Biochemist: The target, a phage gp6-like head-tail connector protein, ends in a tryptophan, a large aromatic ring at the very tip of the chain. Its sequence is: MIVPLADLKVHLRVDHDAEDWLITNIGLAAELRVRNWIGRPIYAAAEDLPPATDPRYNRYQMVADEAIIVAIMQLADRMYQQRSGEGDSQGDAVPPRTVRDLLSGYRVFFPAPEAGEGW

The starting minibinder, of 92 residues, is: SKKFIKKSKKELKKAGKIELFKLIKKHFIKYLIYNGLLYEIKNKKDLKKYFEEFLKKVGVKLSPKKYKMILIVLKEYLKSPFGREEAIRDYQ

The two are predicted to dock like this:
């Protein structure tokens, strides 16, 4: 996970452990949404980057900088505030405008997934 | 295989709440790979179908809230342009 559970809890202002399973899942989902939007593998630290000889290597791989961390936290906060009323369609491919603006310079365009996949 | 399902049942029954989420993802992705289903999932309906089938086979019951959250993570993981290739490398 790029943003640890402890940091997520600080951002969400949660001071108990009762929702650790939920907050962990939210953090992972937010992280995956960011990587899916920008089309790049994201790593927490430079030592986590695969070398060029590793099959996992991607020329657009990156280490999370502050903009990525803020994007993850904003998505996590949005998901946490909606935790009881969230529909499946609320996890659509398009992040909120503020997150999209933050990430606009990070995107690598891949061919779009097939239209009508129904995700 | 039946051997994989039996092992998955045992591990999932022993897991704590946080570890359970990690193990469900791990074992479900392996289930998809071993049954040739990884690329058969084309949409959310397919994902729900195979995930519910898997949960039934391993005897895991999830509250609606836990089910929804795990499904969101699985969806984002498999939806990725490189998520299925990553799954094969990590879980095969």
């Amino acid at each position: 996970m790029i943003v640890p559970l402890a940091d997520l809890k600080v951002h969400l202002r949660v001071d108990h452990d009762a929702e650790d399973w939920l907050i962990t899942n939210i953090g992972l989902a937010a992280e995956l949404r960011v990587r899916n939007w920008i089309g790049r593998p994201i790593y927490a630290a430079a030592e986590d980057l695969p070398p060029a000889t590793d099959p996992r290597y991607n020329r657009y791989q990156m280490v999370a900088d502050e903009a990525i961390i803020v994007a993850i936290m904003q998505l996590a906060d949005r998901m946490y505030q909606q935790r009881s009323g969230e529909g499946d369609s609320q996890g659509d491919a398009v992040p909120p405008r503020t997150v999209r603006d933050l990430l606009s310079g990070y995107r690598v365009f891949f061919p779009a997934p097939e239209a009508g996949e129904g995700w | 295989s039946k051997k994989f399902i039996k092992k998955s049942k045992k591990e999932l029954k022993k897991a704590g709440k946080i570890e359970l989420f990690k193990l469900i993802k791990k074992h479900f992705i392996k289930y998809l790979i071993y049954n040739g289903l990884l690329y058969e999932i084309k949409n959310k309906k397919d994902l729900k179908k195979y995930f519910e089938e898997f949960l039934k086979k391993v005897g895991v019951k999830l509250s609606p809230k836990k089910y929804k959250m795990i499904l969101i993570v699985l969806k984002e993981y498999l939806k990725s342009p490189f998520g299925r290739e990553e799954a094969i490398r990590d879980y095969q």

Structural biologist: That tryptophan, target Trp119, sits in a loop at one part of a site that also takes in a helical face running from target Asp20 to Asn36. All structures and outcomes here are computed, by comparing predicted interfaces, and none is measured.

Biochemist: Is the Lys42Ser + Lys44Arg + Tyr77Phe binder stronger or weaker than the starting one?

Structural biologist: Weaker, in the prediction, so the start remains the working design. Loop residue 42 only grazes target Trp119 either way. Arg44, in helix 3, keeps the salt bridge to target Asp88 and adds a backbone hydrogen bond to target Gly118. Phe77, in helix 4, lacks the hydroxyl but still rests on target Leu32. These contacts don't explain the loss.

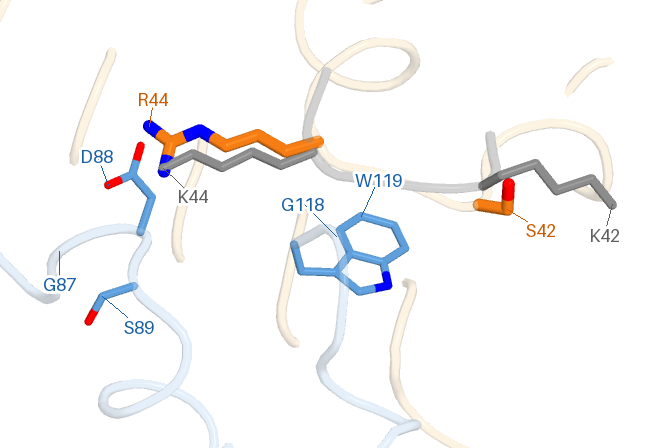
Lys44Arg and Lys42Ser near target Asp88, Gly118 and Trp119, with old side chains gray, new ones orange and target residues blue. Throughout, dashed lines are the polar contacts of just the one model drawn; the text counts only contacts that most of the models share.

Biochemist: Were the binder to carry Val73Asn + Phe82Glu + Glu86Asp, how would it fare?

Structural biologist: Likely far worse, and the variant cannot be placed reliably. In the working design, Val73 in helix 4 lies against target Asn25, Leu28 and Ala29, loop residue Phe82 covers target Arg35 and Gly39 to Pro41, and Glu86 in helix 5 pairs with target Arg35. Making two nonpolar contacts polar while shortening the acid could undermine all three.

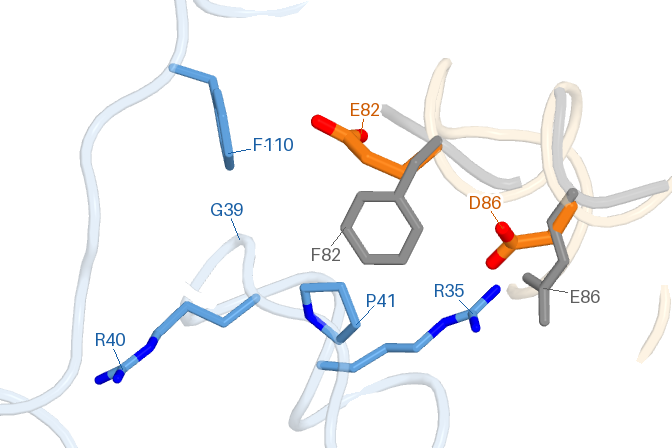
Phe82Glu and Glu86Asp, laid onto the earlier design's pose, near target Arg35, Arg40 and Pro41.

Biochemist: Lys17Glu + Leu20Phe + Lys75Arg: good idea or bad for binding?

Structural biologist: Good: predicted affinity rises, and this becomes the working design. In helix 2, Glu17 newly reaches target Trp21, while position 20 has no lasting contact. Arg75, in helix 4, keeps target Trp119 and hydrogen-bonds to the backbone of target Gln90. Binder Lys25 gains a hydrogen bond to target Asn25. Together these may outweigh the loss of binder Lys44's salt bridge and Arg75's nearness to the like-charged target Arg33.

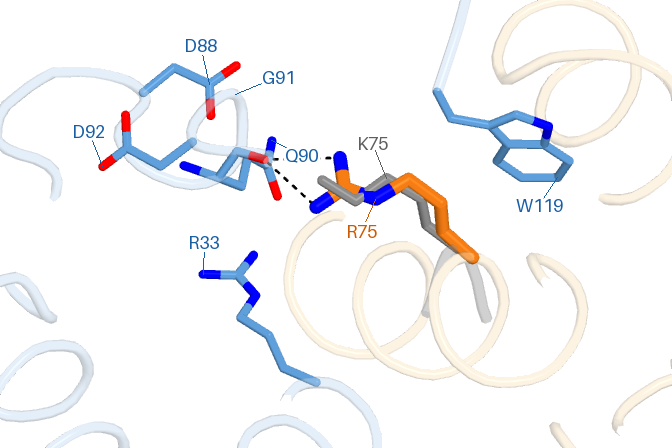
Lys75Arg among target Arg33, Gln90 and Trp119.

Biochemist: How would you characterise the impact of Glu17Pro + Phe82Gln + Asp90Glu on the bound state?

Structural biologist: It is predicted to be about unaltered, so none is kept. Pro17 only skims target Trp21, and residue 90, in helix 5, loses a faint contact with target Arg56. Gln82 retains target Arg35 and Pro41, which suggests a neutral side chain can do some of the ring's work.

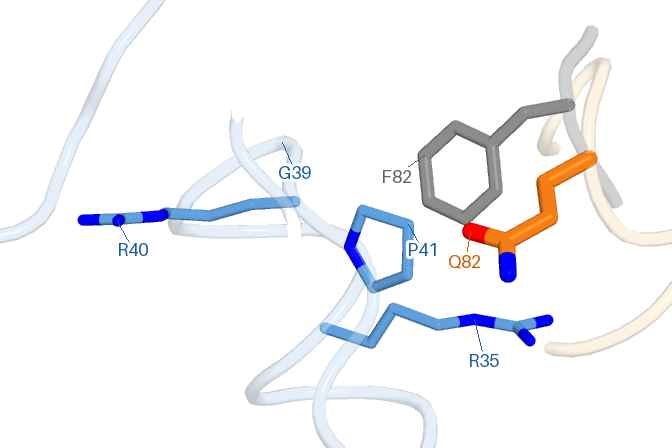
Phe82Gln beside target Arg35, Gly39, Arg40 and Pro41.

Biochemist: Does Tyr34Lys + Glu76Leu + Lys79Ser make a stronger or weaker binder?

Structural biologist: Stronger, as modelled, and all three carry forward. Glu76, in helix 4, had a salt bridge to target Arg33 and a side-chain hydrogen bond to target Asn36. Leu76 gives those up but adds target Ala29 to its packing against Leu32 and Arg33, so this patch may prefer nonpolar cover. Ser79 still meets target Trp119, and position 34, in helix 2, stays off the interface.

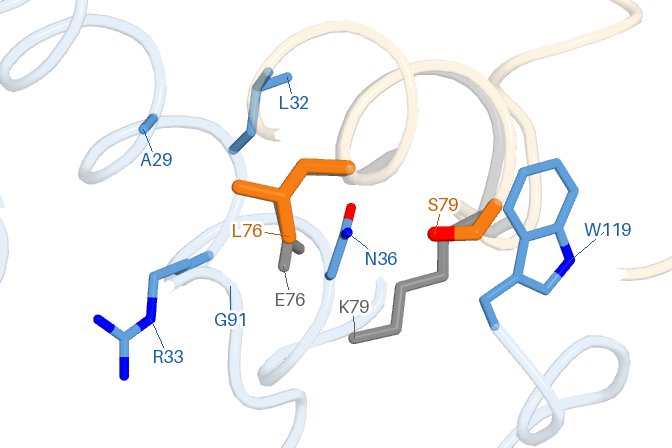
Glu76Leu and Lys79Ser with target Ala29, Leu32, Arg33, Asn36 and Trp119.

Biochemist: How would a binder carrying Ile29Leu + Leu76Glu + Leu78Phe fare?

Structural biologist: Likely far worse, so the working design stands. Glu76 regains the salt bridge to target Arg33 and loses target Ala29, again suggesting leucine suits this spot. But Phe78, in helix 4, also presses more closely on target Trp119 while binder Ile41 loses that ring, so the blame may be shared. Position 29, in helix 2, has no steady partner.

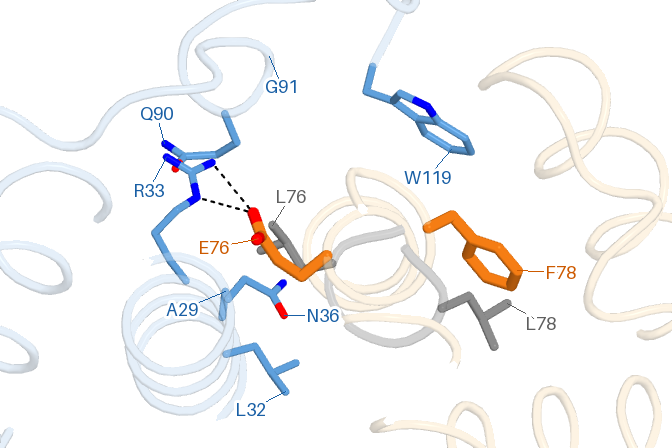
Leu76Glu and Leu78Phe with target Ala29, Leu32, Arg33 and Trp119.

Biochemist: Is Lys68Trp + Met69Leu + Arg89Ala a good idea or a bad one?

Structural biologist: Neither: computed binding holds about steady, and we keep the working design. In helix 4, residue 68 moves from target Gly85 to Glu86, and Leu69 retains target Trp21, Leu22 and Asn25 but not Ile26. Ala89, in helix 5, loses target Arg56 and a hydrogen bond to target Pro55's backbone. Binder Lys44 recovers its salt bridge, perhaps compensating.

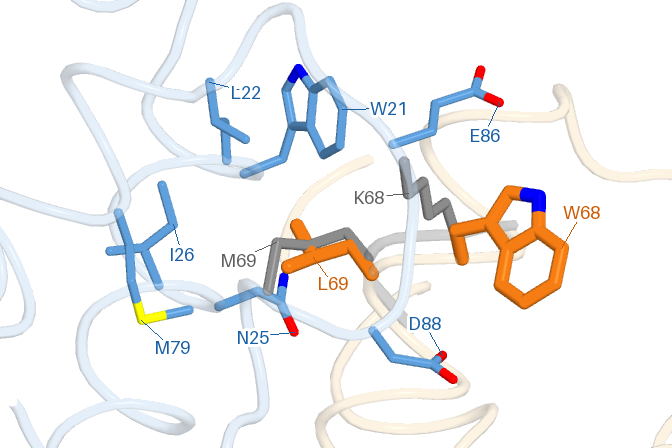
Met69Leu and Lys68Trp near target Trp21, Leu22, Asn25, Ile26 and Glu86.

Biochemist: What does Ile18Val + Ile70Thr + Asp90Glu do to the bound state?

Structural biologist: It is predicted to be stabilised, giving a new working design. The smaller Val18, in helix 2, touches target Thr24 as well as Asp20. Position 70, in helix 4, has no regular contact, and Glu90 gives up the salt bridge Asp90 was making to target Arg56. Binder Lys68 and Leu76 gain hydrogen bonds to target Gly87 and Arg35, so the binder may settle more snugly overall.

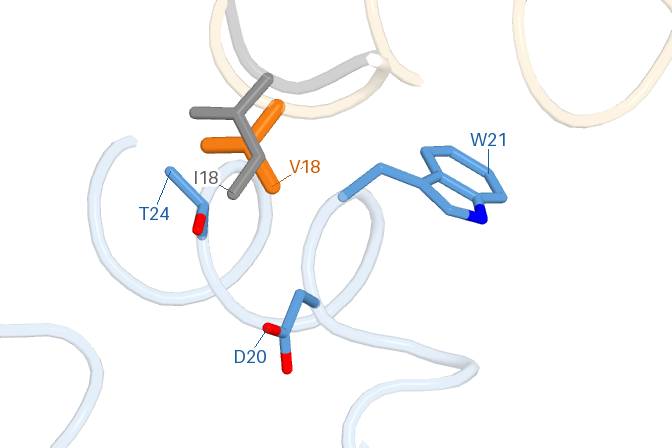
Ile18Val beside target Asp20, Trp21 and Thr24.

Biochemist: Stronger or weaker with Lys66Gln + Ile72Met + Leu78Phe?

Structural biologist: Weaker, by prediction, so these are dropped. All lie in helix 4. Gln66 stays on target Trp21 and Phe78 on target Trp119, but Met72 lets go of target Gln90 and merely brushes other residues. The two newly gained hydrogen bonds vanish, although binder Arg75 pairs with target Asp92. Branched isoleucine may fit this target loop better than flexible methionine.

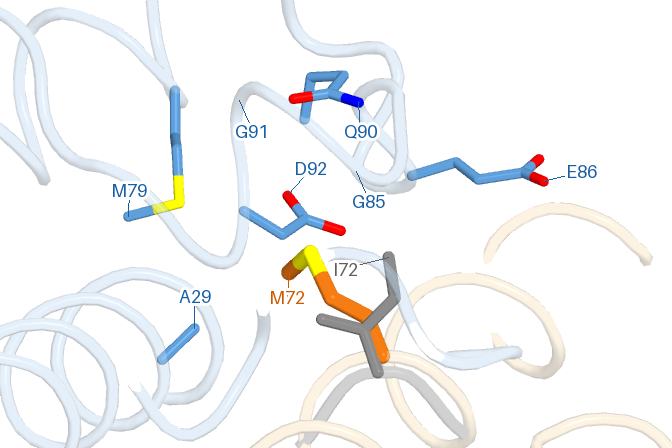
Ile72Met near target Ala29, Met79, Gln90 and Asp92.

Biochemist: Were it to carry Lys22Ile + Lys65Glu + Lys66Gln, how would it compare?

Structural biologist: Likely on par, and nothing is adopted. Position 22, in helix 2, is off the interface. Glu65, in helix 4, loses target Leu22, but it and Gln66 both still lie against target Trp21. That ring seems to need no positive charge from either.

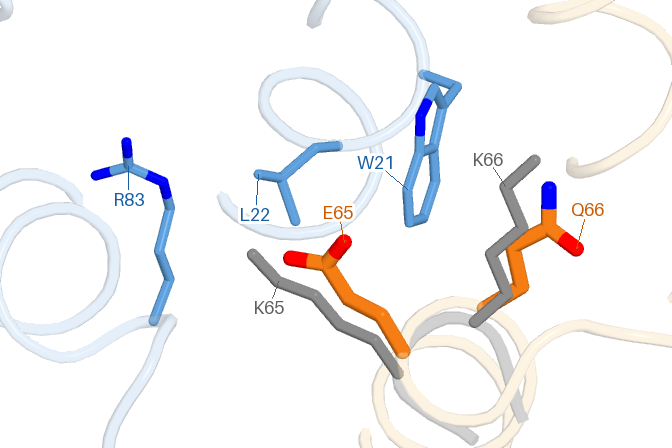
Lys65Glu and Lys66Gln near target Trp21, Leu22 and Arg83.

Biochemist: And Lys3Glu + Lys22Ile + Lys65Glu, good or bad?

Structural biologist: Neither; expected binding barely moves, and the working design stays. Position 3, in helix 1, has no steady contact, nor does 22. Glu65 again keeps target Trp21 without Leu22, and binder Val73 slips off target Leu28 at no evident cost.

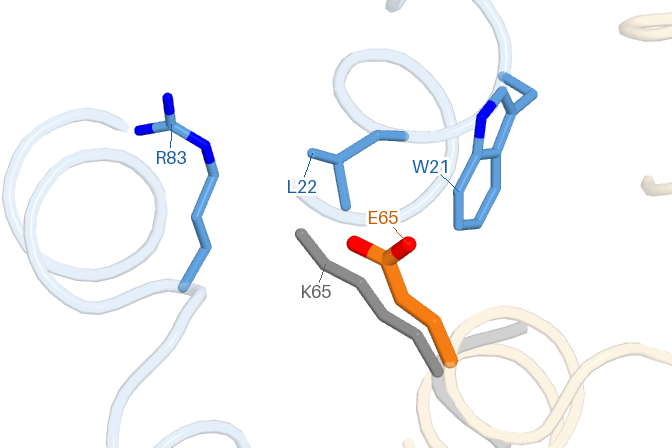
Lys65Glu near target Trp21, Leu22 and Arg83.

Biochemist: How does Lys66Arg + Lys68Phe + Phe82Lys affect the bound state?

Structural biologist: It is sharply destabilised in the prediction, so we set these aside. Arg66 keeps target Trp21, but Phe68 cannot donate lysine's hydrogen bond to target Gly87. Lys82 all but leaves the patch Phe82 covered, plausibly repelled by target Arg35 and Arg40. Binder residues 76, 77 and 80 also lose their hydrogen bonds to target Arg35.

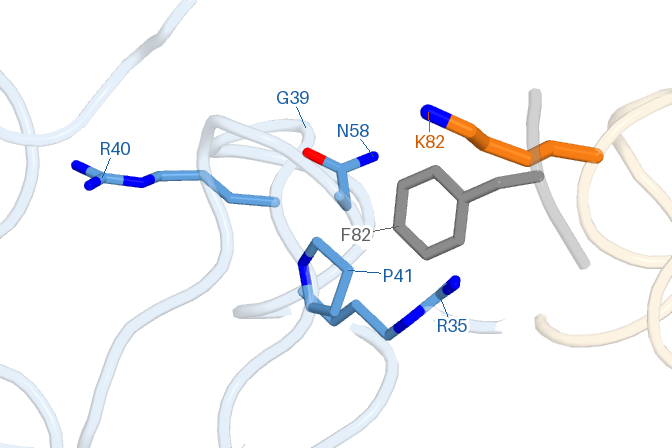
Phe82Lys near target Arg35, Gly39, Arg40, Pro41 and Asn58.

Biochemist: Is the Asn43Met + Tyr77Asp + Arg89Val variant stronger or weaker?

Structural biologist: Predicted weaker, and not kept. Loop residue 43 leaves target Gly118. Val89 still touches target Pro55 and Arg56, minus the hydrogen bond. Asp77 gains a salt bridge to target Arg35 but abandons target Leu32, and an ion pair may be poor payment for that nonpolar contact.

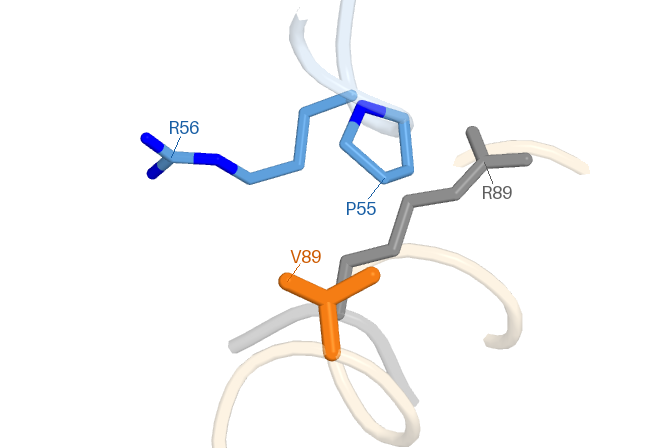
Arg89Val beside target Pro55 and Arg56.

Biochemist: How would it fare with Lys66Tyr + Val73Thr + Arg84Tyr?

Structural biologist: Likely far worse, with no dependable placement, so the working design holds. There, Lys66 meets target Trp21, Val73 meets target Asn25 and Leu28, and Arg84 in helix 5 just grazes target Trp119. Threonine is valine's size but polar. With the earlier asparagine, that hints position 73 needs to be nonpolar, though neither change comes alone.

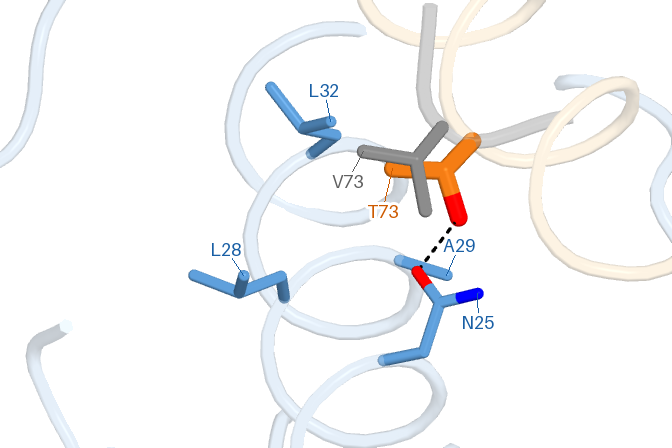
Val73Thr near target Asn25, Leu28, Ala29 and Leu32.

Biochemist: Lys66Arg + Leu76Tyr + Phe82Trp: good idea or bad?

Structural biologist: Bad: modelled binding drops, and we discard them. Arg66 and Trp82 keep their predecessors' partners. Tyr76 hydrogen-bonds to the backbone of target Asp92 but loses target Ala29 and Gly91, and binder residues 76 and 80 lose hydrogen bonds to target Arg35. The larger rings may fit less closely.

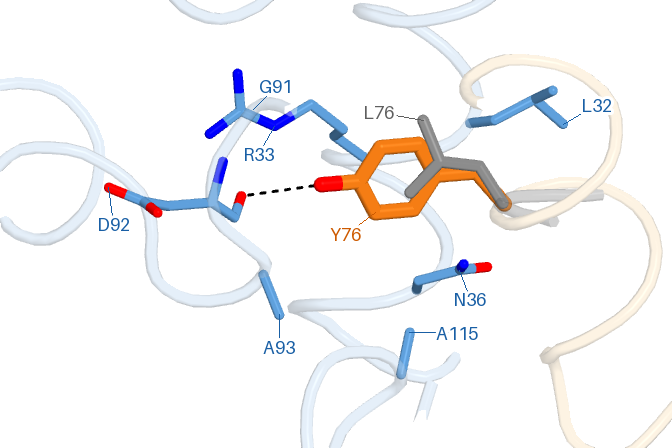
Leu76Tyr among target Leu32, Arg33, Asn36, Gly91 and Asp92.

Biochemist: What is the impact of Lys68Arg + Met69His + Arg89Tyr on the bound state?

Structural biologist: Computationally it is much the same, so the working design remains. Arg68 shifts its hydrogen bond from target Gly87 to Gly85. His69 trades target Trp21, Asn25 and Ile26 for Leu22 and a hydrogen bond to target Arg83's backbone. Tyr89 loses its hydrogen bond but still covers target Pro55 and Arg56. The exchanges appear to balance.

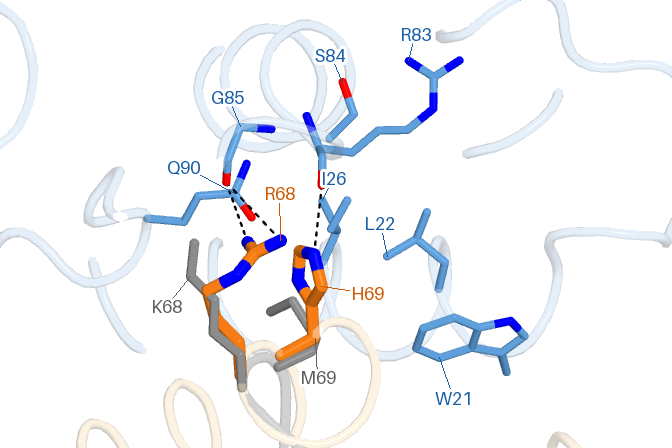
Met69His and Lys68Arg near target Trp21, Leu22, Arg83 and Gly85.

Biochemist: Does Lys66Tyr + Lys68Tyr + Ser80Ile bind more strongly or more weakly?

Structural biologist: Much more weakly, in the prediction, so none is retained. Tyr66 stays on target Trp21. Tyr68 swaps the bond to target Gly87 for contact with target Glu86, the partner of the tolerated Trp68. Loop residue Ile80 touches target Asn36 but lacks the hydroxyl that bonded to target Arg35. That loss is a plausible cause, though Tyr66 also appears in another steep fall.

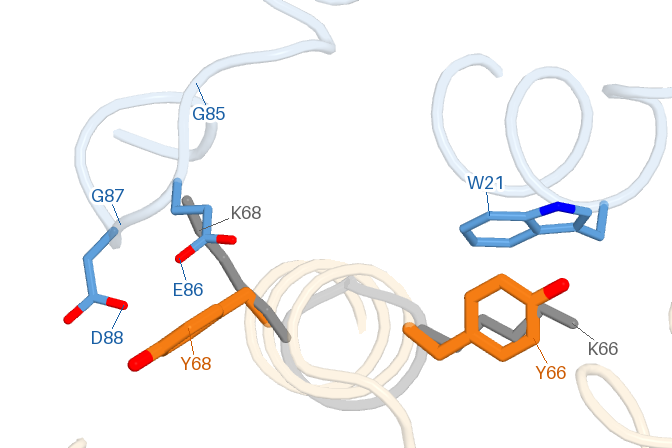
Lys68Tyr and Lys66Tyr near target Trp21, Glu86 and Gly87.

Biochemist: Which design comes out best overall?

Structural biologist: The one from the Ile18Val step, predicted to bind far better than the start and with a confidently modelled interface. It carries Lys17Glu + Ile18Val + Leu20Phe + Tyr34Lys + Ile70Thr + Lys75Arg + Glu76Leu + Lys79Ser + Asp90Glu: SKKFIKKSKKELKKAGEVEFFKLIKKHFIKYLIKNGLLYEIKNKKDLKKYFEEFLKKVGVKLSPKKYKMTLIVLRLYLSSPFGREEAIREYQ

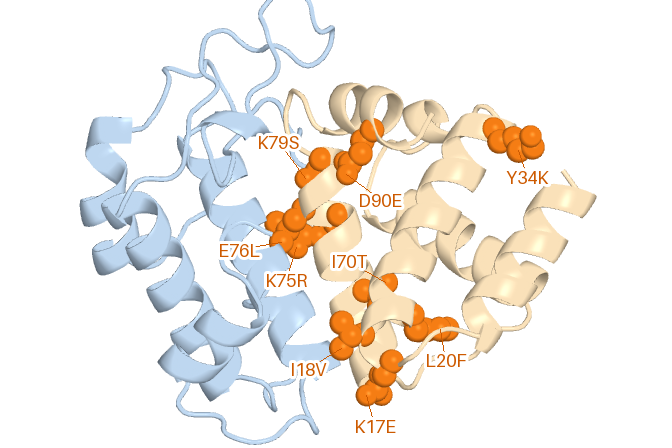
The final complex, target pale blue and binder pale orange, with side chains that differ from the start as orange spheres.

Biochemist: So what does this target want from a binder?

Structural biologist: Changes always come in threes, so each preference is an inference. The predictions favor nonpolar packing from helix 4 against the target's helical face: valine at 73, leucine at 76 and tyrosine at 77, with isoleucine at 72 on the neighboring target loop. Target Arg35 is surrounded by binder Ser80's hydroxyl, Phe82's ring and Glu86's carboxylate. Target Trp119 is cradled by binder Ile41, Lys44, Leu47, Arg75, Leu78 and Ser79, while Glu17, Phe21 and helix 4 meet target Trp21, with Val18 alongside.

Binder positions 65, 68, 69 and 89 accept some variety. The predictions disfavor polar residues at 73, charge at 82, acids at 76 or 77, and bulkier side chains at 76, 78 or 80. Above all, they argue against trading close nonpolar packing for a salt bridge to one of the target's arginines.